Improving a nanobody against an O-methyltransferase

The starting design is a 117-residue nanobody that sits on a largely helical, acidic surface of an O-methyltransferase from Alphaproteobacteria. All structures and binding outcomes here are computed, and none has been checked by experiment.

Target sequence: MKRTGEFFAWLVCVLKPNQVVEIGSAFGVSGMYWCAGLSALRAGEFTGFEPNSAWSPYAKSNITAILKDARLIKGTFEENLAEAPDSIDLAFIDAIHTPEFVDTQLNLVLERSHKGTLIVLDDIRFSTEMSDYWLQVRDDARFSAAFEFTRRVGFLEFSG

Starting nanobody sequence: DVQLVESGGGVVQPGGSLRLSCVASGYSLSYLAMGWYRQAPGKEREKVAHILLSGHTGYADSAKGRFTISRDESKNTVYLQMNSLRPEDTAAYYCRALLSPTLEYYWGQGTLVTVSS

Folding the sequences together gives this model.
């Protein structure tokens, strides 16, 4: 995670997103890097979603230690859409690594996205099924660009 | 709640074809990621194919090139076209739905496919 997290923080500093969403915060490790980028910019907001009640308090503590106004929502993204920003600039999808869950969350993210929104998918090679899904979605006409980092993380740019 | 009713199973000879149907009720297919699973006697249930909300499809290696999943939104129905059937395809076939708002799985009762000479 360290090299990937440093890349996430760098990406935030370059792209300067106003609204960053994380689906599947776990203990908040990746969220800390997203928030570190936003903190360095002194701009932008972070909202994470984590339904696991054993993990979400740690995620909240970790991210707010870096970005005081960071929000951690206890619950799934799908059931707490009212807590999500109306217009997402960057979304990190890192909950359950199956095509069904990832595709569902992606579709919901895109409903709140605009031309140029960056979607980040973790563990695109988690399984043969995820690898096959990634190959399909990277060629999906809804996206103007697709790239990978370390063969683990996929990036999709929404064409609007 | 989502209810799923499978049909189209039966007995066929090796090399034959069957088309399974799964009628969903309770929600439109626009909210359901659908899949076909199968379970042979003494084995664990395994995925055969899926069709996602986006329309993207995926297949188990054992099904690729022989089986096709599709949907008809006007009938709220998902199909599995099974061609070039083999004895090892003999199993109970189950339709599964993943409901988008809740991420809950729903299963049908199953339809039996027997491939024997």
């Amino acid at each position: 995670m360290k090299r990937t997290g440093e890349f996430f923080a760098w990406l935030v500093c370059v792209l300067k997103p106003n609204q960053v969403v994380e689906i599947g915060s776990a203990f908040g490790v990746s969220g800390m890097y997203w928030c570190a980028g936003l903190s360095a910019l002194r701009a932008g907001e972070f909202t994470g979603f984590e339904p696991n009640s054993a993990w979400s308090p740690y995620a909240k503590s970790n991210i707010t230690a870096i970005l005081k106004d960071a929000r951690l929502i206890k619950g799934t993204f799908e059931e707490n859409l009212a807590e999500a920003p109306d217009s997402i600039d960057l979304a990190f999808i890192d909950a359950i690594h199956t095509p069904e869950f990832v595709d569902t969350q992606l579709n919901l993210v895109l409903e709140r996205s605009h031309k140029g929104t960056l979607i980040v998918l973790d563990d695109i090679r988690f399984s043969t099924e995820m690898s096959d899904y990634w190959l399909q979605v990277r060629d999906d006409a809804r996206f103007s660009a697709a790239f990978e980092f370390t063969r683990r993380v996929g990036f999709l740019e929404f064409s609007g | 709640d989502v209810q799923l009713v499978e049909s189209g199973g039966g007995v066929v000879q090796p090399g034959g074809s069957l088309r399974l149907s799964c009628v969903a009720s309770g929600y439109s297919l626009s909210y359901l990621a659908m899949g076909w699973y199968r379970q042979a006697p003494g084995k664990e249930r395994e995925k055969v194919a899926h069709i996602l909300l986006s329309g993207h499809t995926g297949y188990a290696d054992s099904a690729k090139g022989r089986f096709t999943i599709s949907r008809d939104e006007s009938k709220n129905t998902v199909y599995l076209q099974m061609n070039s059937l083999r004895p090892e395809d003999t199993a109970a076939y189950y339709c599964r739905a993943l409901l988008s708002p809740t991420l809950e799985y729903y299963w049908g009762q199953g339809t039996l496919v027997t491939v024997s000479s």

Residues are numbered sequentially along each chain, not by an antibody scheme. The binder's CDR2 lays L52 against target P99, E100, D103 and Y133, while its S54, H56 and T57 supply hydrogen bonds. In CDR3, L98, L103 and Y105 gather around target F101, and binder R96 forms a salt bridge with target E100. From the framework, K47 pairs with target E100 and E129, and binder K64 with target D132. Each trial makes replacements in the best design so far, called the parent.

Trial 1. L53V shortens a CDR2 leucine that rests on target T104. Predicted target engagement is comparable to that of the parent, which is kept. The valine gives up that contact and makes a backbone hydrogen bond to target D103, while binder Y105 leaves target F101. The gain and losses may cancel.

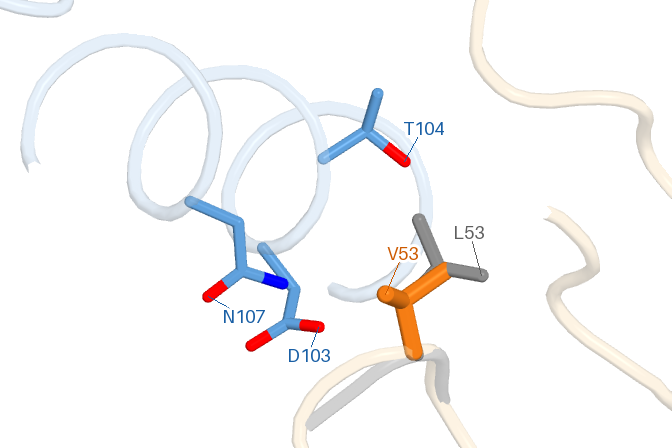
L53V beside target D103, T104 and N107, with the old side chain gray, the new one orange and target residues blue. Dashes in these pictures mark polar contacts in a single prediction; the text goes by what most predictions agree on, which may be fewer bonds.

Trial 2. L53V returns with H56F, replacing a CDR2 histidine that lies against target Q136 and D140 and hydrogen-bonds to both. With the binder so modified, its predicted affinity rises sharply, and this design becomes the parent. F56 loses the hydrogen bonds but extends its packing to target Y133 and V137. V53 only grazes target D103 and N107, while binder S54 gains hydrogen bonds to target N107 and R142. Since L53V alone is neutral, H56F probably drives the gain by covering a partly nonpolar patch.

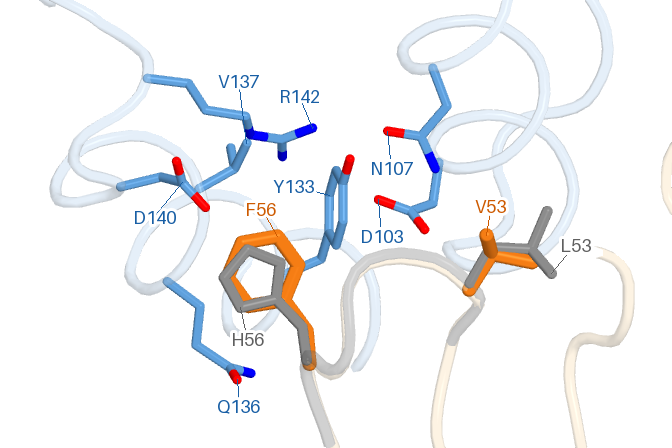
H56F and L53V among target D103, N107, Y133, Q136, V137 and D140.

Trial 3. F56G removes that ring, and L98R replaces a CDR3 leucine lying against target E100. The takeaway is that predicted binding deteriorates severely. No reliable bound arrangement emerges, so new contacts cannot be assigned. Emptying the space beside target Y133 and V137 is a plausible cause, though the arginine may contribute.

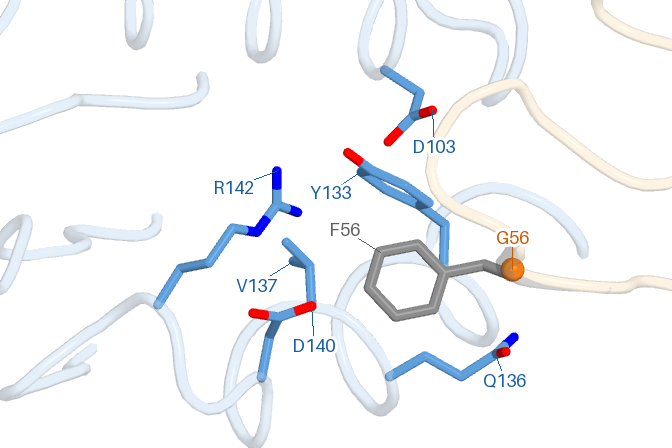
F56G laid onto the parent's pose, near target Y133, Q136, V137 and D140.

Trial 4. L52Y enlarges the leucine lying against target P99, E100, D103 and Y133, and S100N replaces a CDR3 serine that brushes target E78 and T104. Swapped into the parent, the pair impairs predicted binding. Y52 keeps the same neighbors and N100 hydrogen-bonds to target T104. Despite further gains elsewhere, binder K47 loses its salt bridge to target E100, and binder H50 leaves target P99. Added bulk at either position may unsettle the fit.

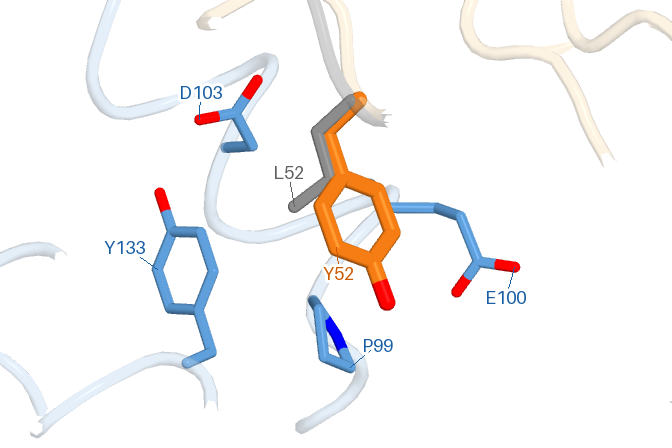
L52Y against target P99, E100, D103 and Y133.

Trial 5. L99P and P101W alter CDR3, where the leucine has no lasting target contact and the proline skims target E78 and E79. Predicted engagement improves, and both replacements are carried forward. Neither new residue touches the target more than before. Elsewhere, binder V53 engages target D103 and N107, binder L103 shifts from target E78 to T76, and binder K64 loses its salt bridge. Moving the proline may favor a better loop shape, but direct contacts do not explain the gain.

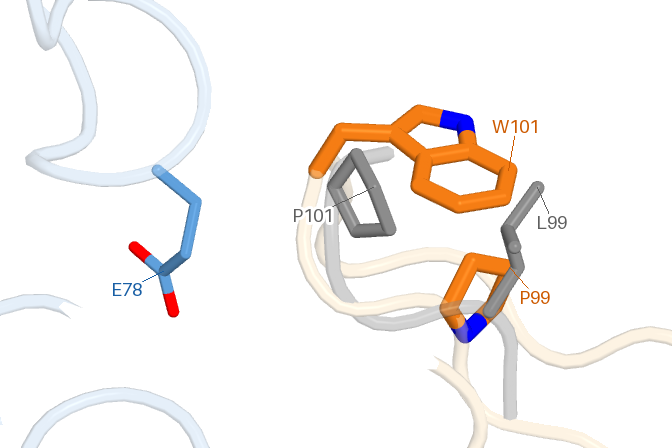
L99P and P101W, shown with target E78.

Trial 6. T102N replaces a CDR3 threonine in glancing contact with target E78 and E79. Through this replacement, the binder's predicted affinity falls steeply. The asparagine finds no stable partner. Binder P99 reaches target F101, but binder R96 loses target E100, and binder L103 loses target T76 and F101. The branched threonine probably supports the loop conformation that places these other side chains.

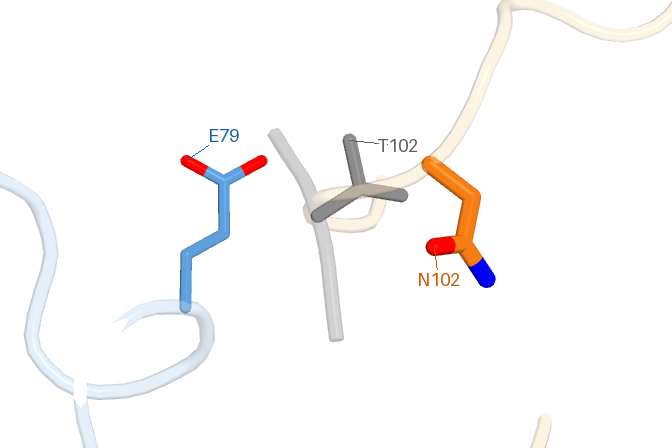
T102N near target E79.

Trial 7. L103H replaces the CDR3 leucine resting on target T76 and F101. The result is that predicted binding improves, giving a new parent. The histidine preserves both contacts and adds a hydrogen bond to target E78. Its ring seems suited to a spot where an aromatic surface meets an acidic one, since it can both pack and donate a hydrogen bond.

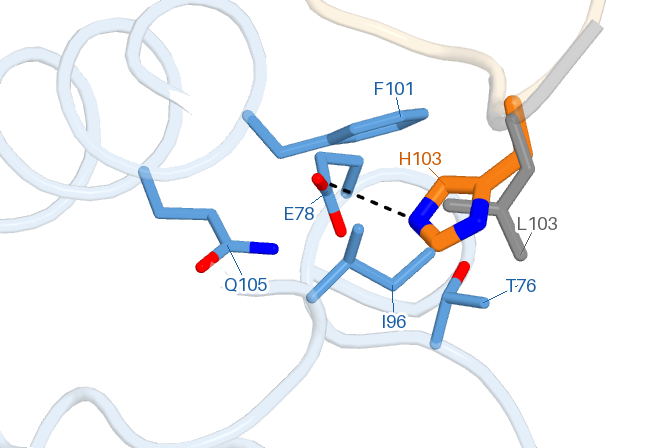
L103H among target T76, E78, I96, F101 and Q105.

Trial 8. Y105N removes a CDR3 tyrosine that, in this parent, leans on target F101. Introduced into the parent, it greatly impairs predicted binding. The asparagine makes no persistent contact, binder R96 loses its salt bridge to target E100, and binder K47 and H50 lose packing contacts. The large ring likely braces the interface beyond its immediate neighbor.

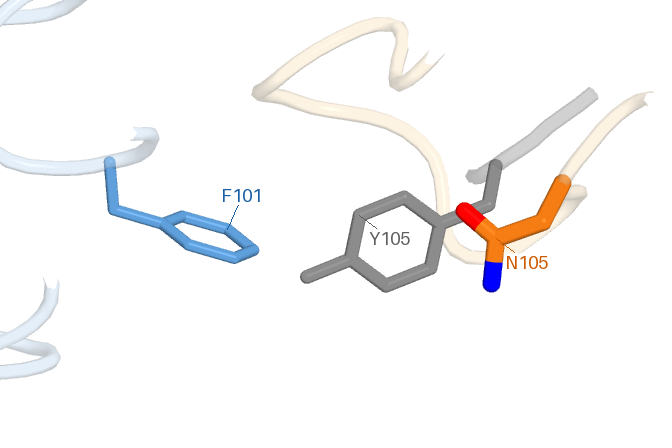
Y105N beside target F101.

Trial 9. S100P replaces the serine that now lightly touches target E78, T104 and L108. Modelled engagement is comparable to the parent's, so the serine stays. Proline makes the same faint contacts, suggesting that the hydroxyl is dispensable and that the loop tolerates a constrained backbone here.

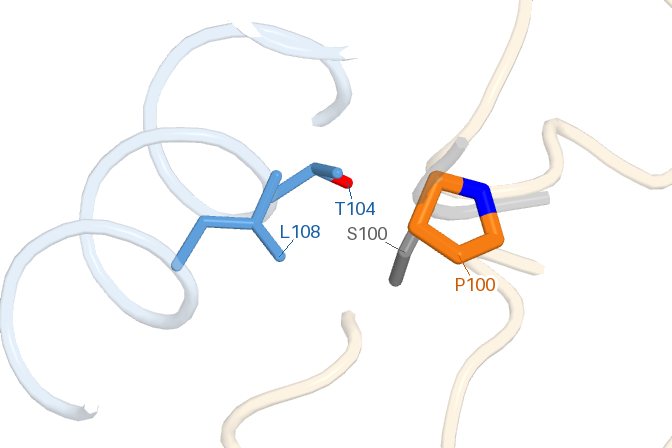
S100P near target T104 and L108.

Trial 10. L52F puts a ring in place of the leucine beside target P99 and Y133, and H103G removes the histidine contacting target T76, E78 and F101. With these modifications, predicted affinity falls a long way. F52 retains the leucine's partners, but G103 scarcely reaches target F101. Binder K47 loses both salt bridges, although binder Y31 gains a hydrogen bond to target E111. Losing the histidine is probably costly, and bulk at 52 may also matter, since K47 is disturbed in the L52Y variant too.

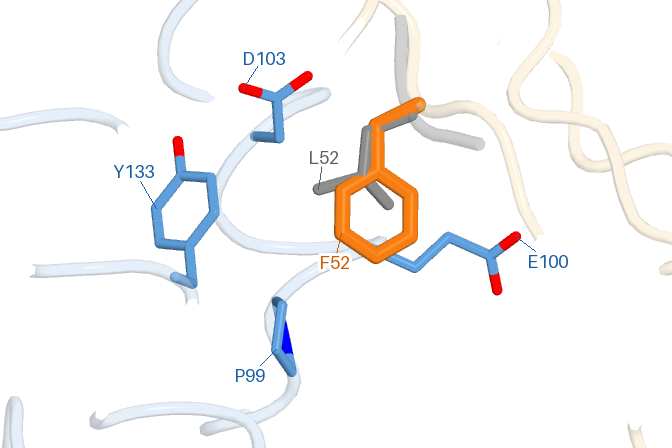
L52F against target P99, E100, D103 and Y133.

Trial 11. R96K replaces the arginine paired with target E100, and S100R lengthens the serine near target T104 and L108. The upshot is that predicted binding deteriorates. R100 lies on target L108 and forms a salt bridge with target E111, but K96 holds no steady contact. Lysine apparently lacks the reach or geometry of arginine, and the new bridge does not seem to compensate.

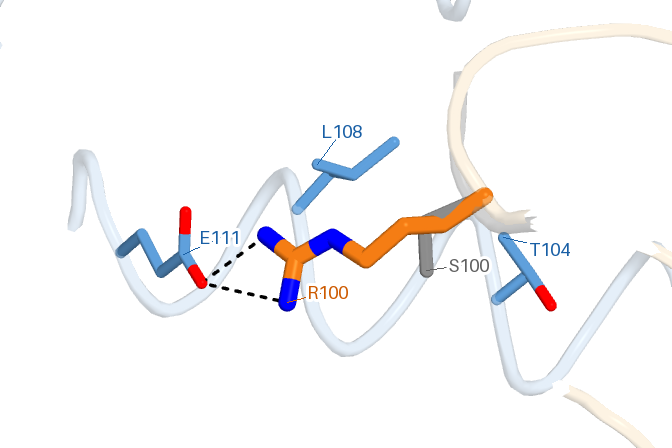
S100R with target T104, L108 and E111.

Trial 12. L52G and F56T shrink the two CDR2 side chains that share target Y133 and cover the surface around it. Predicted engagement is greatly reduced relative to the parent, and the binder cannot be placed with confidence. Lost nonpolar packing is the likely reason, though the two effects cannot be separated.

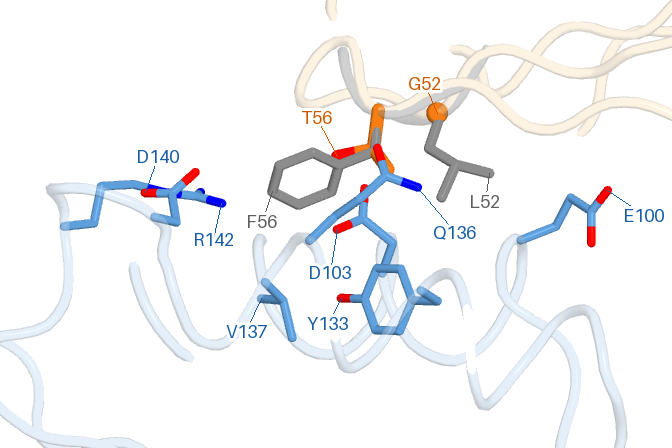
L52G and F56T laid onto the parent's pose, near target E100, D103, Y133, Q136 and V137.

Trial 13. V53R and S54Q replace neighbors that both contact target D103 and N107, with the serine also bonding to target R142. Placed in the parent, they severely impair predicted binding. R53 stays against target N107 and pairs with target E111, while Q54 merely rests on target R142. The hydrogen bonds to target D103 from both positions vanish, along with the serine's others, which probably outweighs the added salt bridge.

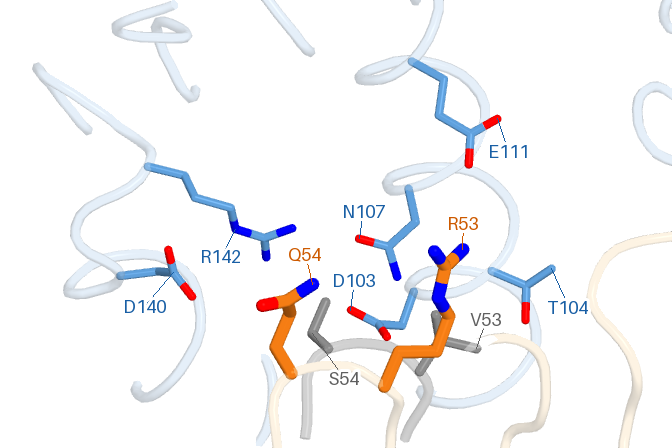
V53R and S54Q among target D103, N107, E111 and R142.

Trial 14. S100K changes only the serine that skims target E78, T104 and L108. Computed engagement is reduced relative to the parent. Yet the lysine lies along target T104 and L108 and forms a salt bridge with target E111, so the contacts do not explain the decline. Ordering and desolvating a long, charged side chain may cost more than it returns.

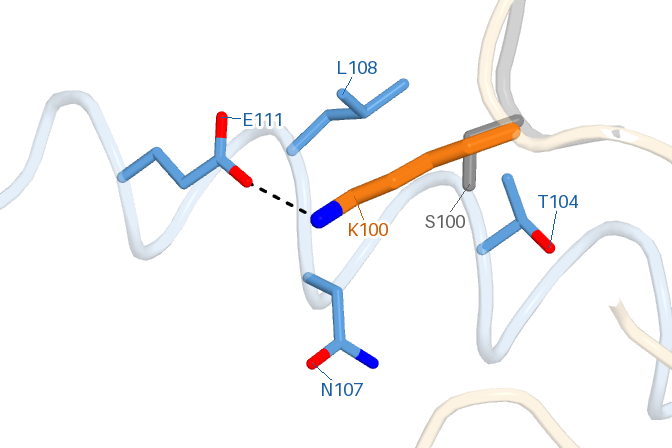
S100K with target T104, N107, L108 and E111.

Trial 15. S54H replaces the serine bonded to target D103, N107 and R142, and R96T replaces the arginine paired with target E100. Thus modified, the binder drops sharply in predicted affinity. H54 keeps only target R142, T96 has no lasting partner, and binder V53 loses its hold on target D103 and N107. Binder K64 regains its salt bridge, but two polar anchors are damaged, and either could account for the fall.

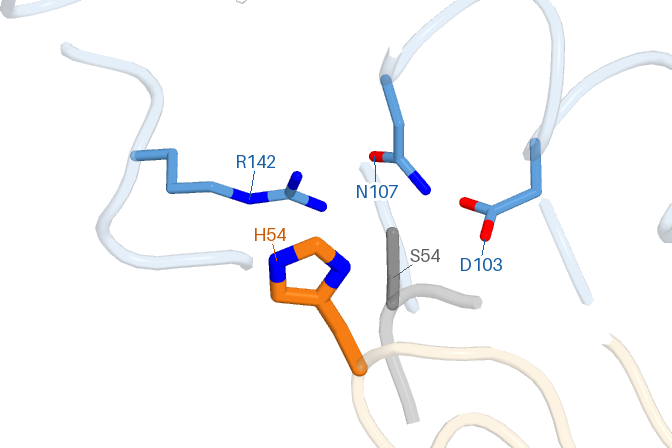
S54H beside target D103, N107 and R142.

Trial 16. Y31F alters a CDR1 tyrosine that just reaches target E111, and L52P replaces the leucine against target P99, E100, D103 and Y133. The takeaway is a severe deterioration in predicted binding, with no dependable model of the complex. Proline is the likelier cause, as it may distort CDR2 and reduce packing, but neither replacement is tested alone.

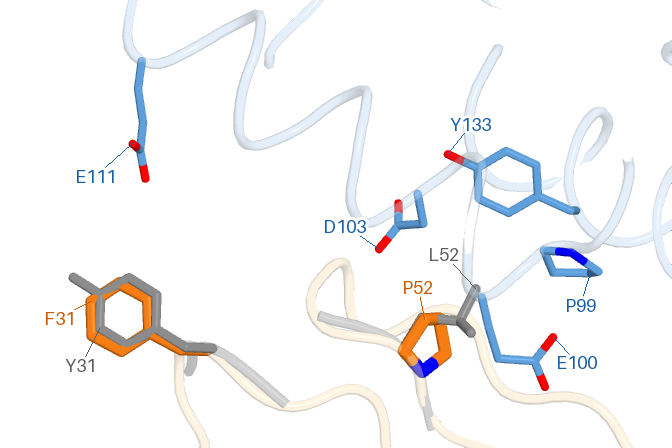
Y31F and L52P laid onto the parent's pose, with target P99, E100, D103, E111 and Y133.

Trial 17. V53L restores leucine where valine contacts target D103 and N107, and S100A trims the serine near target T104 and L108. Swapped into the parent, the pair leaves predicted binding essentially unaltered and is not retained. L53 keeps the valine's contacts and adds target T104, while A100 touches as lightly as serine. Both positions appear to tolerate conservative replacements.

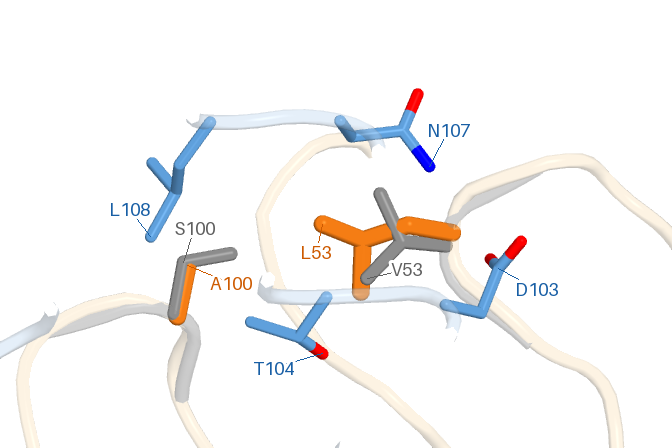
V53L and S100A near target D103, T104, N107 and L108.

Trial 18. F56Y adds a hydroxyl to the ring covering target Y133, Q136, V137 and D140, and S100D replaces the serine that brushes target E78, T104 and L108. Predicted engagement is far below the parent's. Y56 keeps most of the packing and hydrogen-bonds to target D140, whereas D100 makes no steady contact. Binder P99 gains packing, but binder R96 and K47 lose their bridges to target E100 and E129, respectively. The acidic surface may repel the aspartate, although a penalty from the hydroxyl cannot be excluded.

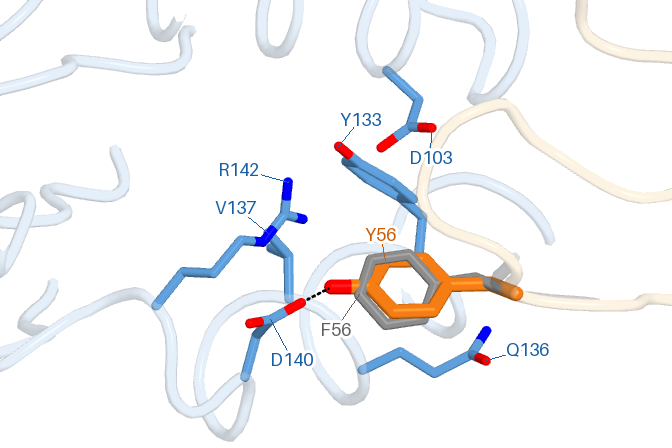
F56Y among target Y133, Q136, V137, D140 and R142.

The best design is the one from trial 7, carrying L53V, H56F, L99P, P101W and L103H. It is predicted to bind far better than the starting design, and its interface is modelled with confidence.

Final sequence: DVQLVESGGGVVQPGGSLRLSCVASGYSLSYLAMGWYRQAPGKEREKVAHILVSGFTGYADSAKGRFTISRDESKNTVYLQMNSLRPEDTAAYYCRALPSWTHEYYWGQGTLVTVSS

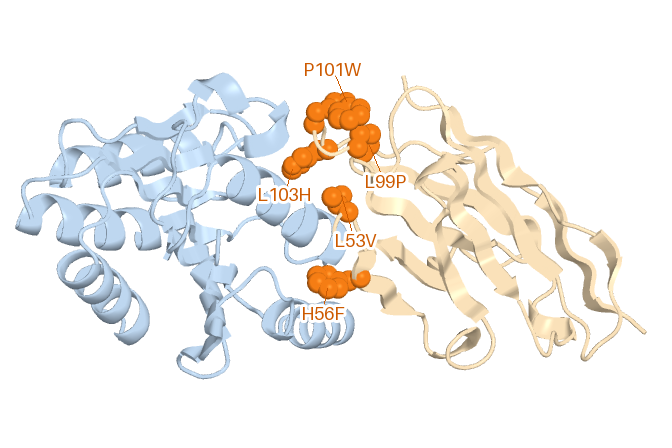
The final complex, with the target pale blue, the binder pale orange and side chains that differ from the start as orange spheres.

Against this target, the predictions favor a CDR2 that combines nonpolar packing with compact hydrogen bonding. Binder position 56 suits phenylalanine, which reaches target Y133 and V137, and position 52 suits leucine. A small serine at 54 links target D103, N107 and R142, while binder position 53 accepts valine or leucine.

In CDR3, they favor surrounding target F101 with binder L98, H103 and Y105, the histidine also bonding to target E78. Positive charge is best kept at binder R96 and framework K47, facing target E100 and, for the lysine, E129. Binder T102 and the P99 and W101 pair seem to help indirectly, perhaps through loop shape, and position 100 does best with a compact residue such as serine, alanine or proline.

The predictions argue directly against asparagine at binder positions 102 and 105 and lysine at 100. Less certainly, because the replacements come in pairs, they disfavor rings or glycine at 52, enlarging 54, shrinking 56 or 103, replacing R96, and placing an acid at 100. No variant that adds a salt bridge to target E111 improves predicted binding, so preserving the central contacts appears more useful than reaching for new ones at the edge.